The target is tRNA1(Val) (adenine(37)-N6)-methyltransferase from Oscillospiraceae, possibly just one domain of it: MKAERLEPLSRDYSVIVSQSHRFNTDTILLAAFSTPRAGELCADLGTGCGAIPLIWCARAKPRKIYALEIQEEACAMARRSVEYNRLSETVKVVHGDICEIKKYGLPAGEFGTVACNPPYKIDGTGIHNPSEALRVARHETACRFEDIAKAAAHLLRFGGRFFCCMRPERLCGAMLDLRNAGLEPKRLRFVQQRPNRPPFLFLLQANRGGKAGMTVDPVLFIEGSNGFSEEMQQIYGEYTLNKGASGK

The starting binder is a nanobody, numbered sequentially along its chain rather than by an antibody scheme: QVQLVESGGGLVQPGGSLRLSCAASGFTVRTSFMGWFRQDPGKEREFVAALSAGFSNAAYADSVKGRFTISRDNAKNTLYLQMNNPKPEDTAVYYCARLRWFFNDDMLEQADYWGQGTQVTVSS

Backbone model:
């Protein structure tokens, strides 16, 4: 039995995490970048432990969130987090494969916001983690980014928005896959440690049926003078940053 | 100006415990990604544990899961590694590091500031 713990995400919400099912900084950045508009139907494709849906609820007033996850253990954890936060009326965890999005009875063509934080590693070219859980997950990642783009396009209403984050070397391919699925790149933001370091992540928005023309946001710097930059502190939030001090 | 100073290393018996400390100056531990690494002579440094900025979310190498705990004391601006039930295989120089990013892969590449290291020897 793997150790689980309750991790505060905000003043109002906490998420259950484990070593195998947890969130990282990219999760926090994507959730902030993809904040839904009020009243929207939302989907988080590959929700993992369910952190993005909870952050969306803390930051906005979505009508309903469908959180899709292929791993049964992660779905069970995410459902417990949703129940703990009393969000069962708003967040529905769906055990399913993104590649088979049509099987789950989701209201196609009605979504205003869809997000996905896809795996970064490229099979056969990257460094393998010897962990059995990570090895199994890598072998089960048959769903490519072009499949994710098609699933998002299927869910989104005209003018609806898709959000993702990936490493910079994937940018050209990701934009091609999005456009081939009818999702036009509209907003790009690079993330880097500090001014003299190359970006290590991008955040990307694409719109179903969007017109050509993309905005490139100012770079998000992780580092400020004494740790996080001001913007990173705002994204993480006062409660989250102060909880570490009070909890220890 | 950034400095990381490890302490608390030494000799420990198998099954005992030892707590390593890393006093930081020039930056705030609370809002930084932090980690512990270790190195045997003639080998590359290897990841031991990492702690997310602001959160209690931590990652551990498989070899230390359930035995080691990473934590911080924000008032003292100090990172800790609690080493319970150490094994002879845990003998190494332990390094504190500041990480660029809390990431699942390639933690060694994420380290951009290092301490001087503290020796831990687990008697056989």
């Amino acid at each position: 039995m793997k150790a689980e713990r309750l991790e505060p995400l905000s003043r109002d919400y906490s998420v259950i995490v484990s070593q195998s099912h947890r969130f990282n900084t990219d999760t926090i950045l994507l959730a902030a970048f993809s904040t839904p508009r009020a009243g929207e139907l939302c989907a988080d494709l590959g929700t993992g432990c369910g952190a993005i849906p909870l952050i969306w609820c803390a930051r906005a007033k979505p009508r309903k969130i469908y959180a899709l996850e292929i791993q049964e253990e992660a779905c069970a954890m995410a459902r417990r987090s949703v129940e703990y936060n009393r969000l069962s009326e708003t967040v529905k965890v769906v055990h399913g494969d993104i590649c088979e999005i049509k099987k789950y009875g989701l209201p196609a063509g009605e979504f205003g916001t869809v997000a996905c934080n896809p795996p970064y590693k490229i099979d056969g070219t990257g460094i393998h983690n010897p962990s059995e859980a990570l090895r199994v997950a890598r072998h089960e990642t048959a769903c490519r980014f072009e499949d994710i783009a098609k699933a998002a396009a299927h869910l989104l209403r005209f003018g609806g928005r898709f959000f993702c984050c990936m490493r910079p070397e994937r940018l050209c391919g990701a934009m091609l896959d999005l456009r081939n699925a009818g999702l036009e790149p509209k907003r790009l933001r690079f993330v880097q440690q500090r001014p003299n370091r190359p970006p290590f992540l991008f955040l990307l928005q694409a719109n179903r049926g969007g017109k050509a023309g993309m905005t490139v946001d100012p770079v998000l710097f992780i580092e400020g003078s004494n740790g996080f930059s001001e913007e990173m502190q705002q994204i993480y939030g006062e409660y989250t940053l102060n909880k570490g001090a009070s909890g220890k | 100006q950034v400095q990381l100073v490890e302490s608390g290393g030494g000799l420990v018996q198998p099954g005992g415990s030892l707590r390593l400390s890393c006093a930081a100056s020039g930056f705030t531990v609370r809002t930084s990604f932090m980690g512990w690494f270790r190195q045997d002579p003639g080998k590359e440094r290897e990841f031991v544990a990492a702690l997310s900025a602001g959160f209690s979310n931590a990652a551990y190498a498989d070899s230390v899961k359930g035995r080691f705990t990473i934590s911080r004391d924000n008032a003292k601006n100090t990172l800790y590694l609690q080493m319970n039930n150490p094994k002879p295989e845990d003998t190494a120089v332990y390094y504190c590091a500041r990480l660029r990013w809390f990431f699942n892969d390639d933690m060694l590449e994420q380290a951009d500031y290092w301490g001087q290291g503290t020796q831990v020897t687990v008697s056989s």

The site on the target includes a hydrophobic patch around Leu9, Phe23, Ile28 and Tyr236, a neighbouring Phe228, a surface formed by Thr25, Asp26, Phe200 and Leu201, and a polar stretch bearing Gln193, Arg194, Arg197 and Glu223. All structures and outcomes here are computed from models of the interface, not measured. Each mutant is compared with the parent sequence, meaning the best binder up to that point.

What happens with tyrosine in place of Trp101 and glutamate in place of Asp112, both in CDR3? Predicted affinity is about the same, so the parent sequence stays. Trp101 lies against the target's Thr25, Asp26, Phe200 and Leu201. The smaller tyrosine keeps only Phe200 but adds a hydrogen bond to the target's Arg167, while Glu112 preserves the salt bridge to the target's Arg194. Lost packing and new bonding may roughly cancel.

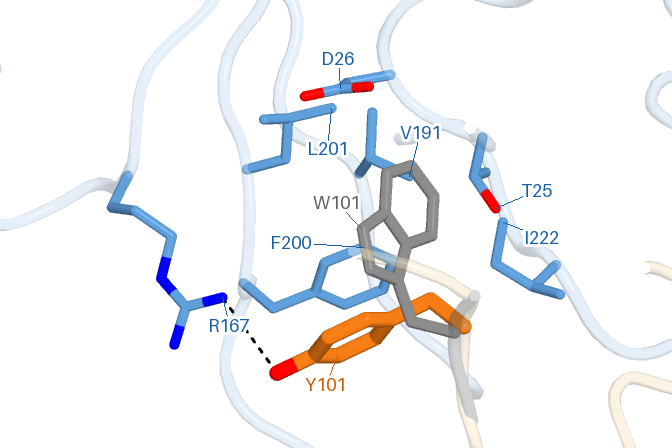
Tyrosine in place of Trp101 near the target's Asp26, Arg167 and Phe200, with the old side chain gray, the new one orange and target residues blue. Here and below, any dashes link polar atoms that lie close in one sampled model; only those that persist from model to model count as bonds in the text.

How does lysine in place of Phe55, in CDR2, fare? It ranks worse and is dropped. Phe55 nestles among the target's Glu7, Leu9, Phe23, Ile28, Tyr236 and Thr240, and with lysine the complex cannot be modelled reliably. Burying a charge where a ring fills a largely hydrophobic pocket is probably costly.

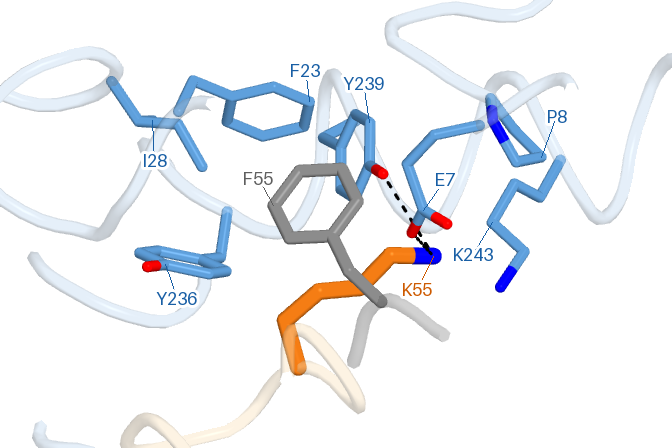
Lysine in place of Phe55, with the target's Glu7, Phe23, Ile28 and Tyr236.

What about tryptophan in place of Phe55, together with phenylalanine in place of Thr31 in CDR1? The pair is expected to hurt and is not kept. Thr31 rests on the target's Phe228 and shares a backbone hydrogen bond with it. Both substitutions add bulk at close contacts, so crowding is plausible, but the mutant's position on the target is uncertain and neither can be blamed alone.

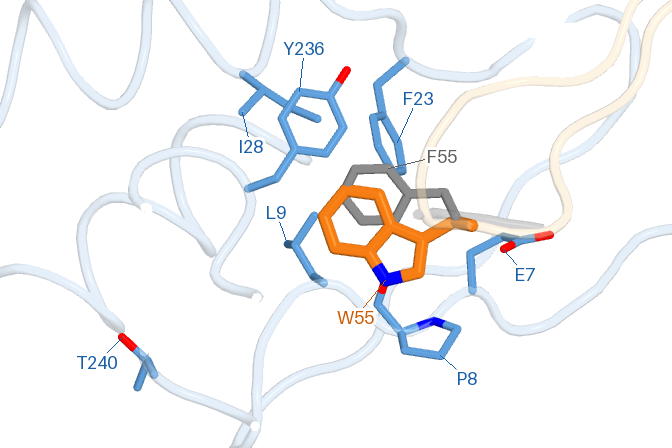
Tryptophan in place of Phe55, with the target's Leu9, Phe23, Ile28 and Tyr236.

Does leucine in place of Arg100, in CDR3, matter? Predicted affinity hardly moves, and arginine stays. Arg100 leans on the target's Gln193 but sits near the like charges of its Arg194 and Arg197. Leucine keeps the packing and removes the repulsion, while elsewhere the binder's Phe33 loses touch with the target's Phe228. The positive charge appears neither necessary nor very costly.

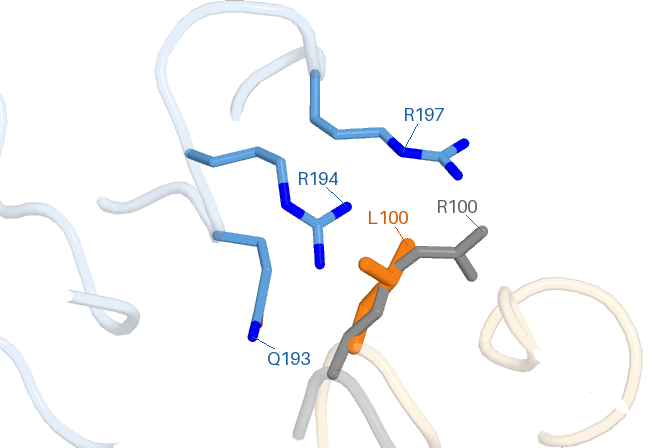
Leucine in place of Arg100, with the target's Gln193, Arg194 and Arg197.

What follows from lysine in place of Ser52 in CDR2 and threonine in place of Asp105 in CDR3? Predicted affinity is lower, and the parent sequence stands. Ser52 only grazes the target's Tyr236, and Asp105 its Lys121. No dependable arrangement emerges for the mutant. A long, charged lysine may not fit at 52, though such faint contacts explain little.

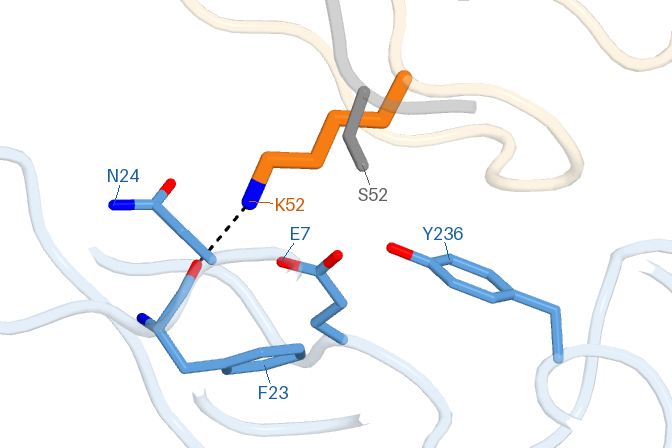
Lysine in place of Ser52, with the target's Phe23, Asn24 and Tyr236.

How does the binder respond to histidine in place of Phe33, in CDR1, and aspartate in place of Arg100? This mutant ranks worse and is set aside. Phe33 sits against the target's Thr25 and Phe228, where a more polar ring may be less welcome. Aspartate could in principle complement the target's arginines, but the model is too uncertain to show such a pairing or to separate the two effects.

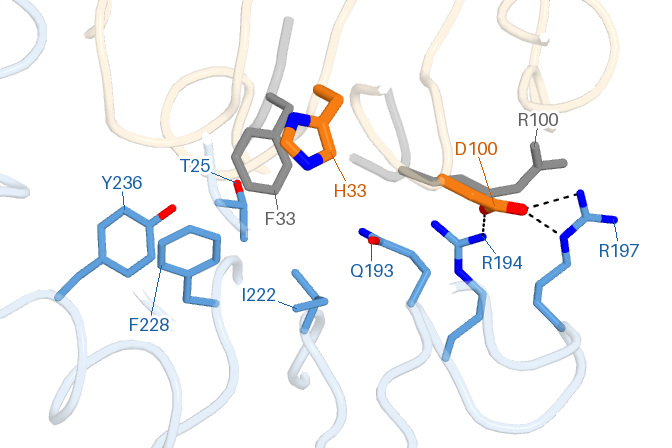
Aspartate in place of Arg100 and histidine in place of Phe33, with the target's Thr25, Arg194, Arg197 and Phe228.

What do proline in place of Gly54 and leucine in place of Ala58 do in CDR2? Predicted affinity decreases, so neither is retained. Gly54 skims the target's Thr240, Leu241 and Gly244, and Ala58 its Gln19 and Arg22. The mutant has no trustworthy placement. Proline restricts the backbone and might distort the loop right beside the binder's Phe55, although leucine could also be responsible.

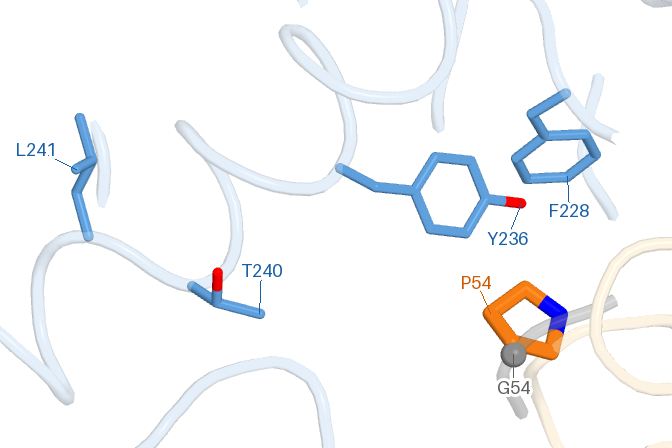
Proline in place of Gly54, with the target's Phe228, Tyr236, Thr240 and Leu241.

And serine in place of Arg30, in CDR1, combined with lysine in place of Phe55? The combination is expected to hurt and is discarded. Arg30 lies along the target's Leu241, which a short serine is unlikely to reach. Again the complex is poorly defined, and since Lys55 alone has that effect, little can be learned about position 30.

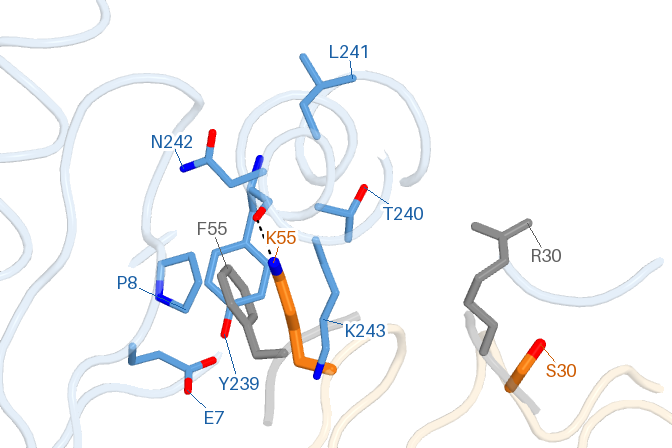
Lysine in place of Phe55 and serine in place of Arg30, with the target's Glu7, Thr240 and Leu241.

What is the effect of histidine in place of Phe102 and glutamine in place of Phe103, in CDR3? The mutant ranks about level with the parent sequence, which stays. Phe102 presses on the target's Asn24 and Phe103 on its Tyr120. Their polar replacements only brush Asn24 and, for glutamine, the target's Arg167. The two phenyl rings apparently contribute little on balance.

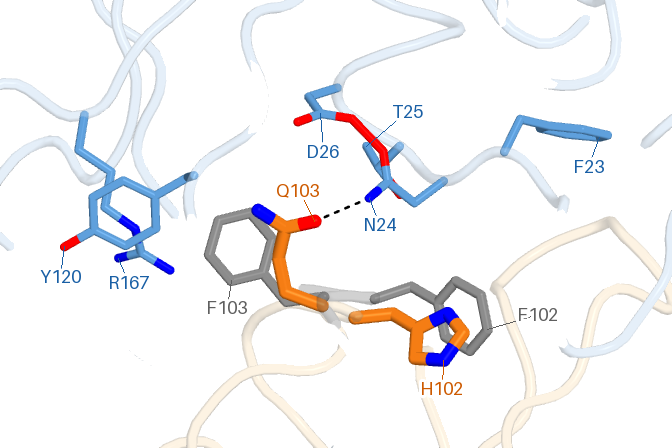
Glutamine in place of Phe103 and histidine in place of Phe102, with the target's Asn24, Tyr120 and Arg167.

What if the only substitution is threonine in place of Phe103? Predicted affinity increases, and this becomes the parent sequence. Threonine gives up the packing on the target's Tyr120 and makes only glancing contact with its Arg22 and Asn24. The binder's Ser56 gains a hydrogen bond to the target's Arg5, but that bond also appears in mutants with unchanged predicted affinity. The contacts do not explain the gain.

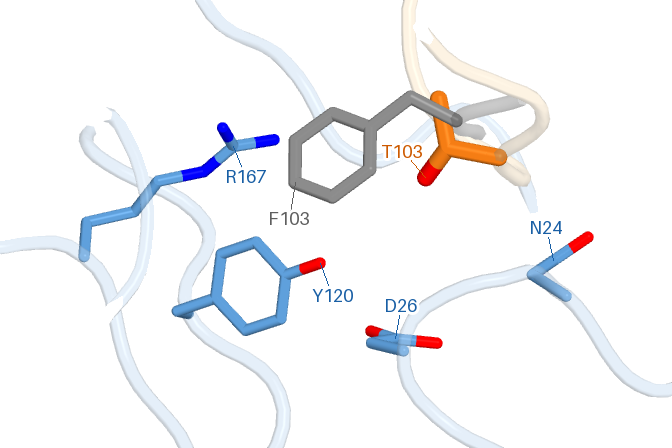
Threonine in place of Phe103, with the target's Asn24, Asp26 and Tyr120.

How do methionine in place of Gly54 and tyrosine in place of Trp101 fare on this background? They are expected to help, and both are carried forward. Gly54's backbone hydrogen bond to the target's Gly244 gives way to methionine packing against the target's Phe228 and Tyr236, a good match of flexible hydrophobe and aromatic rings. Tyr101 sheds tryptophan's contacts with the target's Leu29, Leu201 and Ile222, keeps Thr25, Asp26 and Phe200, and adds hydrogen bonds to Asp26. Its earlier neutral showing hints that methionine matters more, but neither is tested alone.

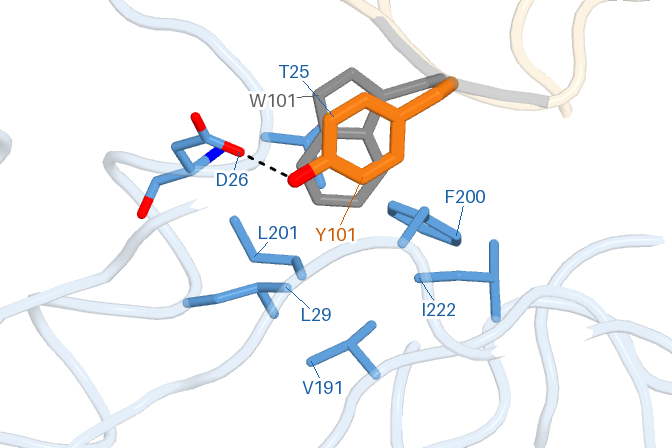
Tyrosine in place of Trp101, with the target's Thr25, Asp26, Phe200 and Leu201.

What comes of threonine in place of Ser52 and glutamine in place of Asp112? Predicted affinity is essentially unchanged, and neither is adopted. Threonine grazes the target's Tyr236 just as serine does. Gln112 trades the salt bridge with the target's Arg194 for a hydrogen bond to its Glu223, suggesting that position 112 need not be acidic.

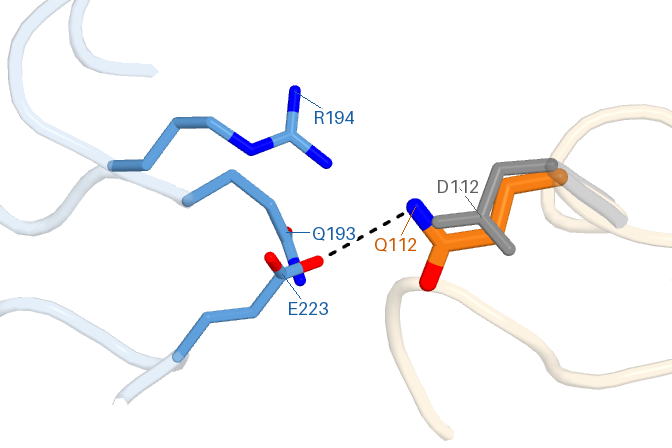
Glutamine in place of Asp112, with the target's Gln193, Arg194 and Glu223.

What about glycine in place of Ser52 with proline in place of Ala53, in CDR2? Predicted affinity is far lower, so the parent sequence holds. Ser52 lies at the edge of the target's Tyr236, and Ala53 fits against its Phe228. The mutant cannot be placed with any certainty. A flexible glycine followed by a rigid proline may reshape the loop that presents the binder's Met54 and Phe55.

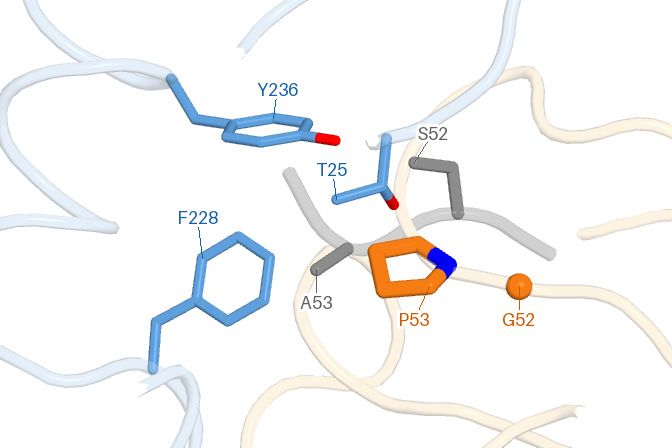
Proline in place of Ala53 and glycine in place of Ser52, with the target's Thr25, Phe228 and Tyr236.

How does CDR3 take glutamate in place of Asp105 and tryptophan in place of Met107? The mutant ranks better and becomes the parent sequence. Neither old residue has a consistent partner on the target. The longer glutamate reaches the target's Tyr120, and tryptophan lightly meets its Arg22. Extra reach may be the benefit, though the credit cannot be divided.

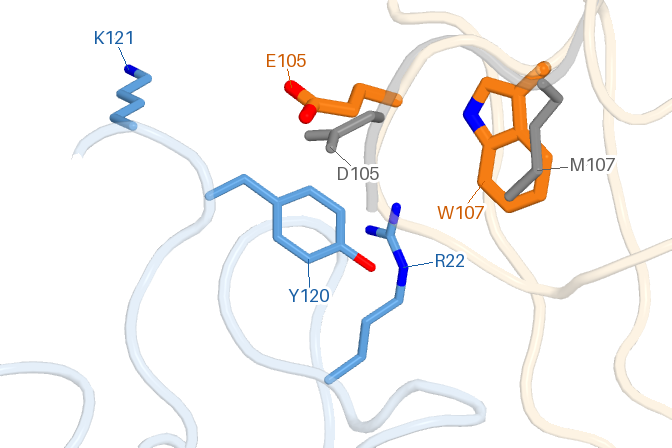
Glutamate in place of Asp105 and tryptophan in place of Met107, with the target's Arg22, Tyr120 and Lys121.

What happens with isoleucine in place of Asn104 and leucine in place of Glu105, in the same loop? Predicted affinity decreases, and both are left behind. Asn104 forms hydrogen bonds with the target's Arg22 and Asn24, which an isoleucine side chain cannot do. Position 105 shifts from the target's Tyr120 to its Ile122. That new hydrophobic contact seems not to repay the lost polar ones.

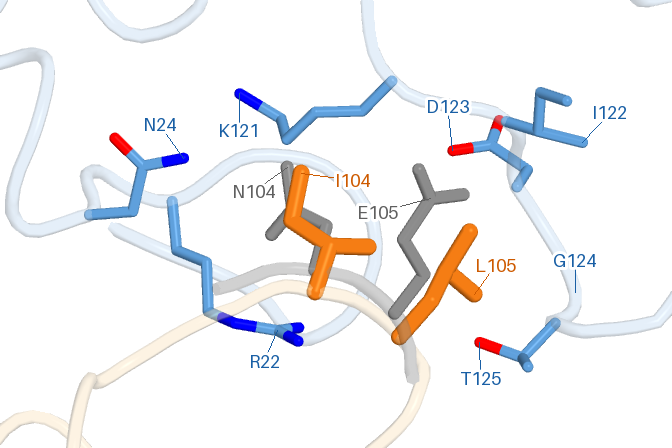
Leucine in place of Glu105 and isoleucine in place of Asn104, with the target's Arg22, Asn24 and Ile122.

Does asparagine in place of Ala59, in CDR2, make a difference? It is expected to hurt, so alanine remains. Alanine makes only slight contact with the target's Gln19 and Arg22, whereas asparagine forms hydrogen bonds to both and lies against Arg22. These contacts do not account for the result. New bonds between exposed polar groups may simply fail to repay the loss of bound water.

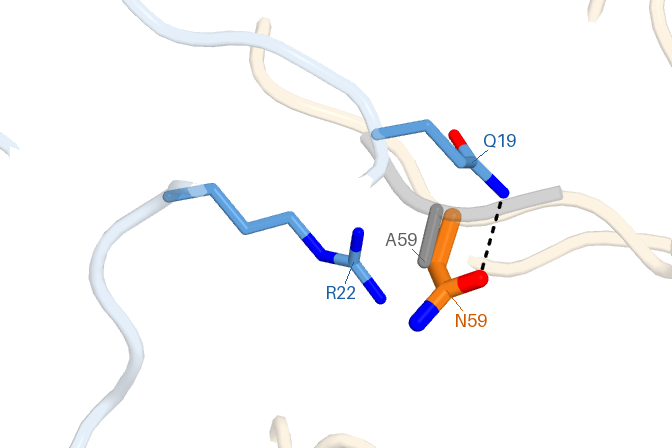
Asparagine in place of Ala59, with the target's Gln19 and Arg22.

What do methionine in place of Thr103 and tyrosine in place of Asp112 bring? Predicted affinity is higher, and both are kept. Where threonine skims the surface, methionine settles against the target's Asp26, Tyr120 and Phe200. Tyr112 gives up the salt bridge to the target's Arg194 but packs against its Gln193 and replaces repulsion from its Glu223 with a hydrogen bond. The binder's Tyr101 and Glu105 also engage the target's Arg167, by a hydrogen bond and a salt bridge respectively, and the binder's Arg100 bonds to Gln193. CDR3 seems to seat better as a whole, with neither substitution isolated.

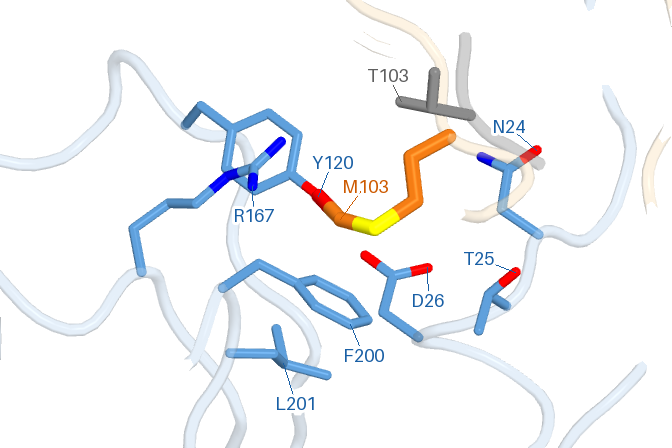
Methionine in place of Thr103, with the target's Asp26, Tyr120, Arg167 and Phe200.

This mutant is the best overall. It carries Met54, Tyr101, Met103, Glu105, Trp107 and Tyr112, ranks far better than the starting binder, and has a confidently predicted interface: QVQLVESGGGLVQPGGSLRLSCAASGFTVRTSFMGWFRQDPGKEREFVAALSAMFSNAAYADSVKGRFTISRDNAKNTLYLQMNNPKPEDTAVYYCARLRYFMNEDWLEQAYYWGQGTQVTVSS

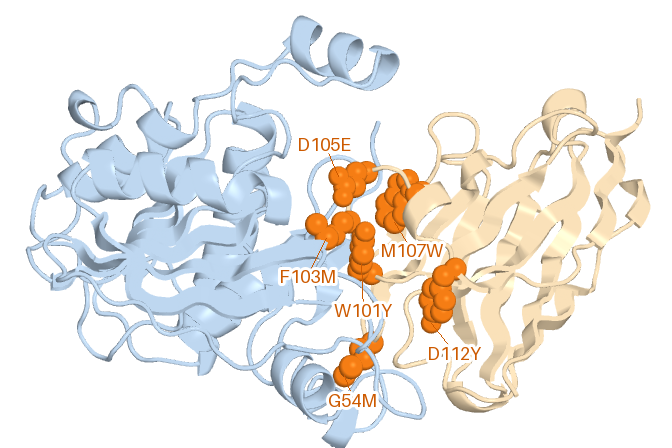
The whole final complex, with the target pale blue, the binder pale orange and side chains that differ from the start as orange spheres.

The predictions favor a binder that keeps phenylalanine at 55 in the pocket formed by the target's Leu9, Phe23, Ile28 and Tyr236. Beside it, the binder's Thr31, Phe33, Ala53 and Met54 cover the target's Phe228, with a small residue at 52. In CDR3 they favor mixed chemistry: tyrosine at 101 and methionine at 103 against the target's Phe200, asparagine at 104 for its Arg22, glutamate at 105 for its Arg167, and tyrosine at 112 alongside the binder's Arg98 for the target's Glu223. Positions 100 and 102 look more forgiving.

They disfavor lysine at 55 and asparagine at 59, each tested alone. From paired substitutions, and so less certainly, they also disfavor proline at 53 or 54, extra bulk at 31, 52 or 55, and hydrophobic residues at 104 and 105.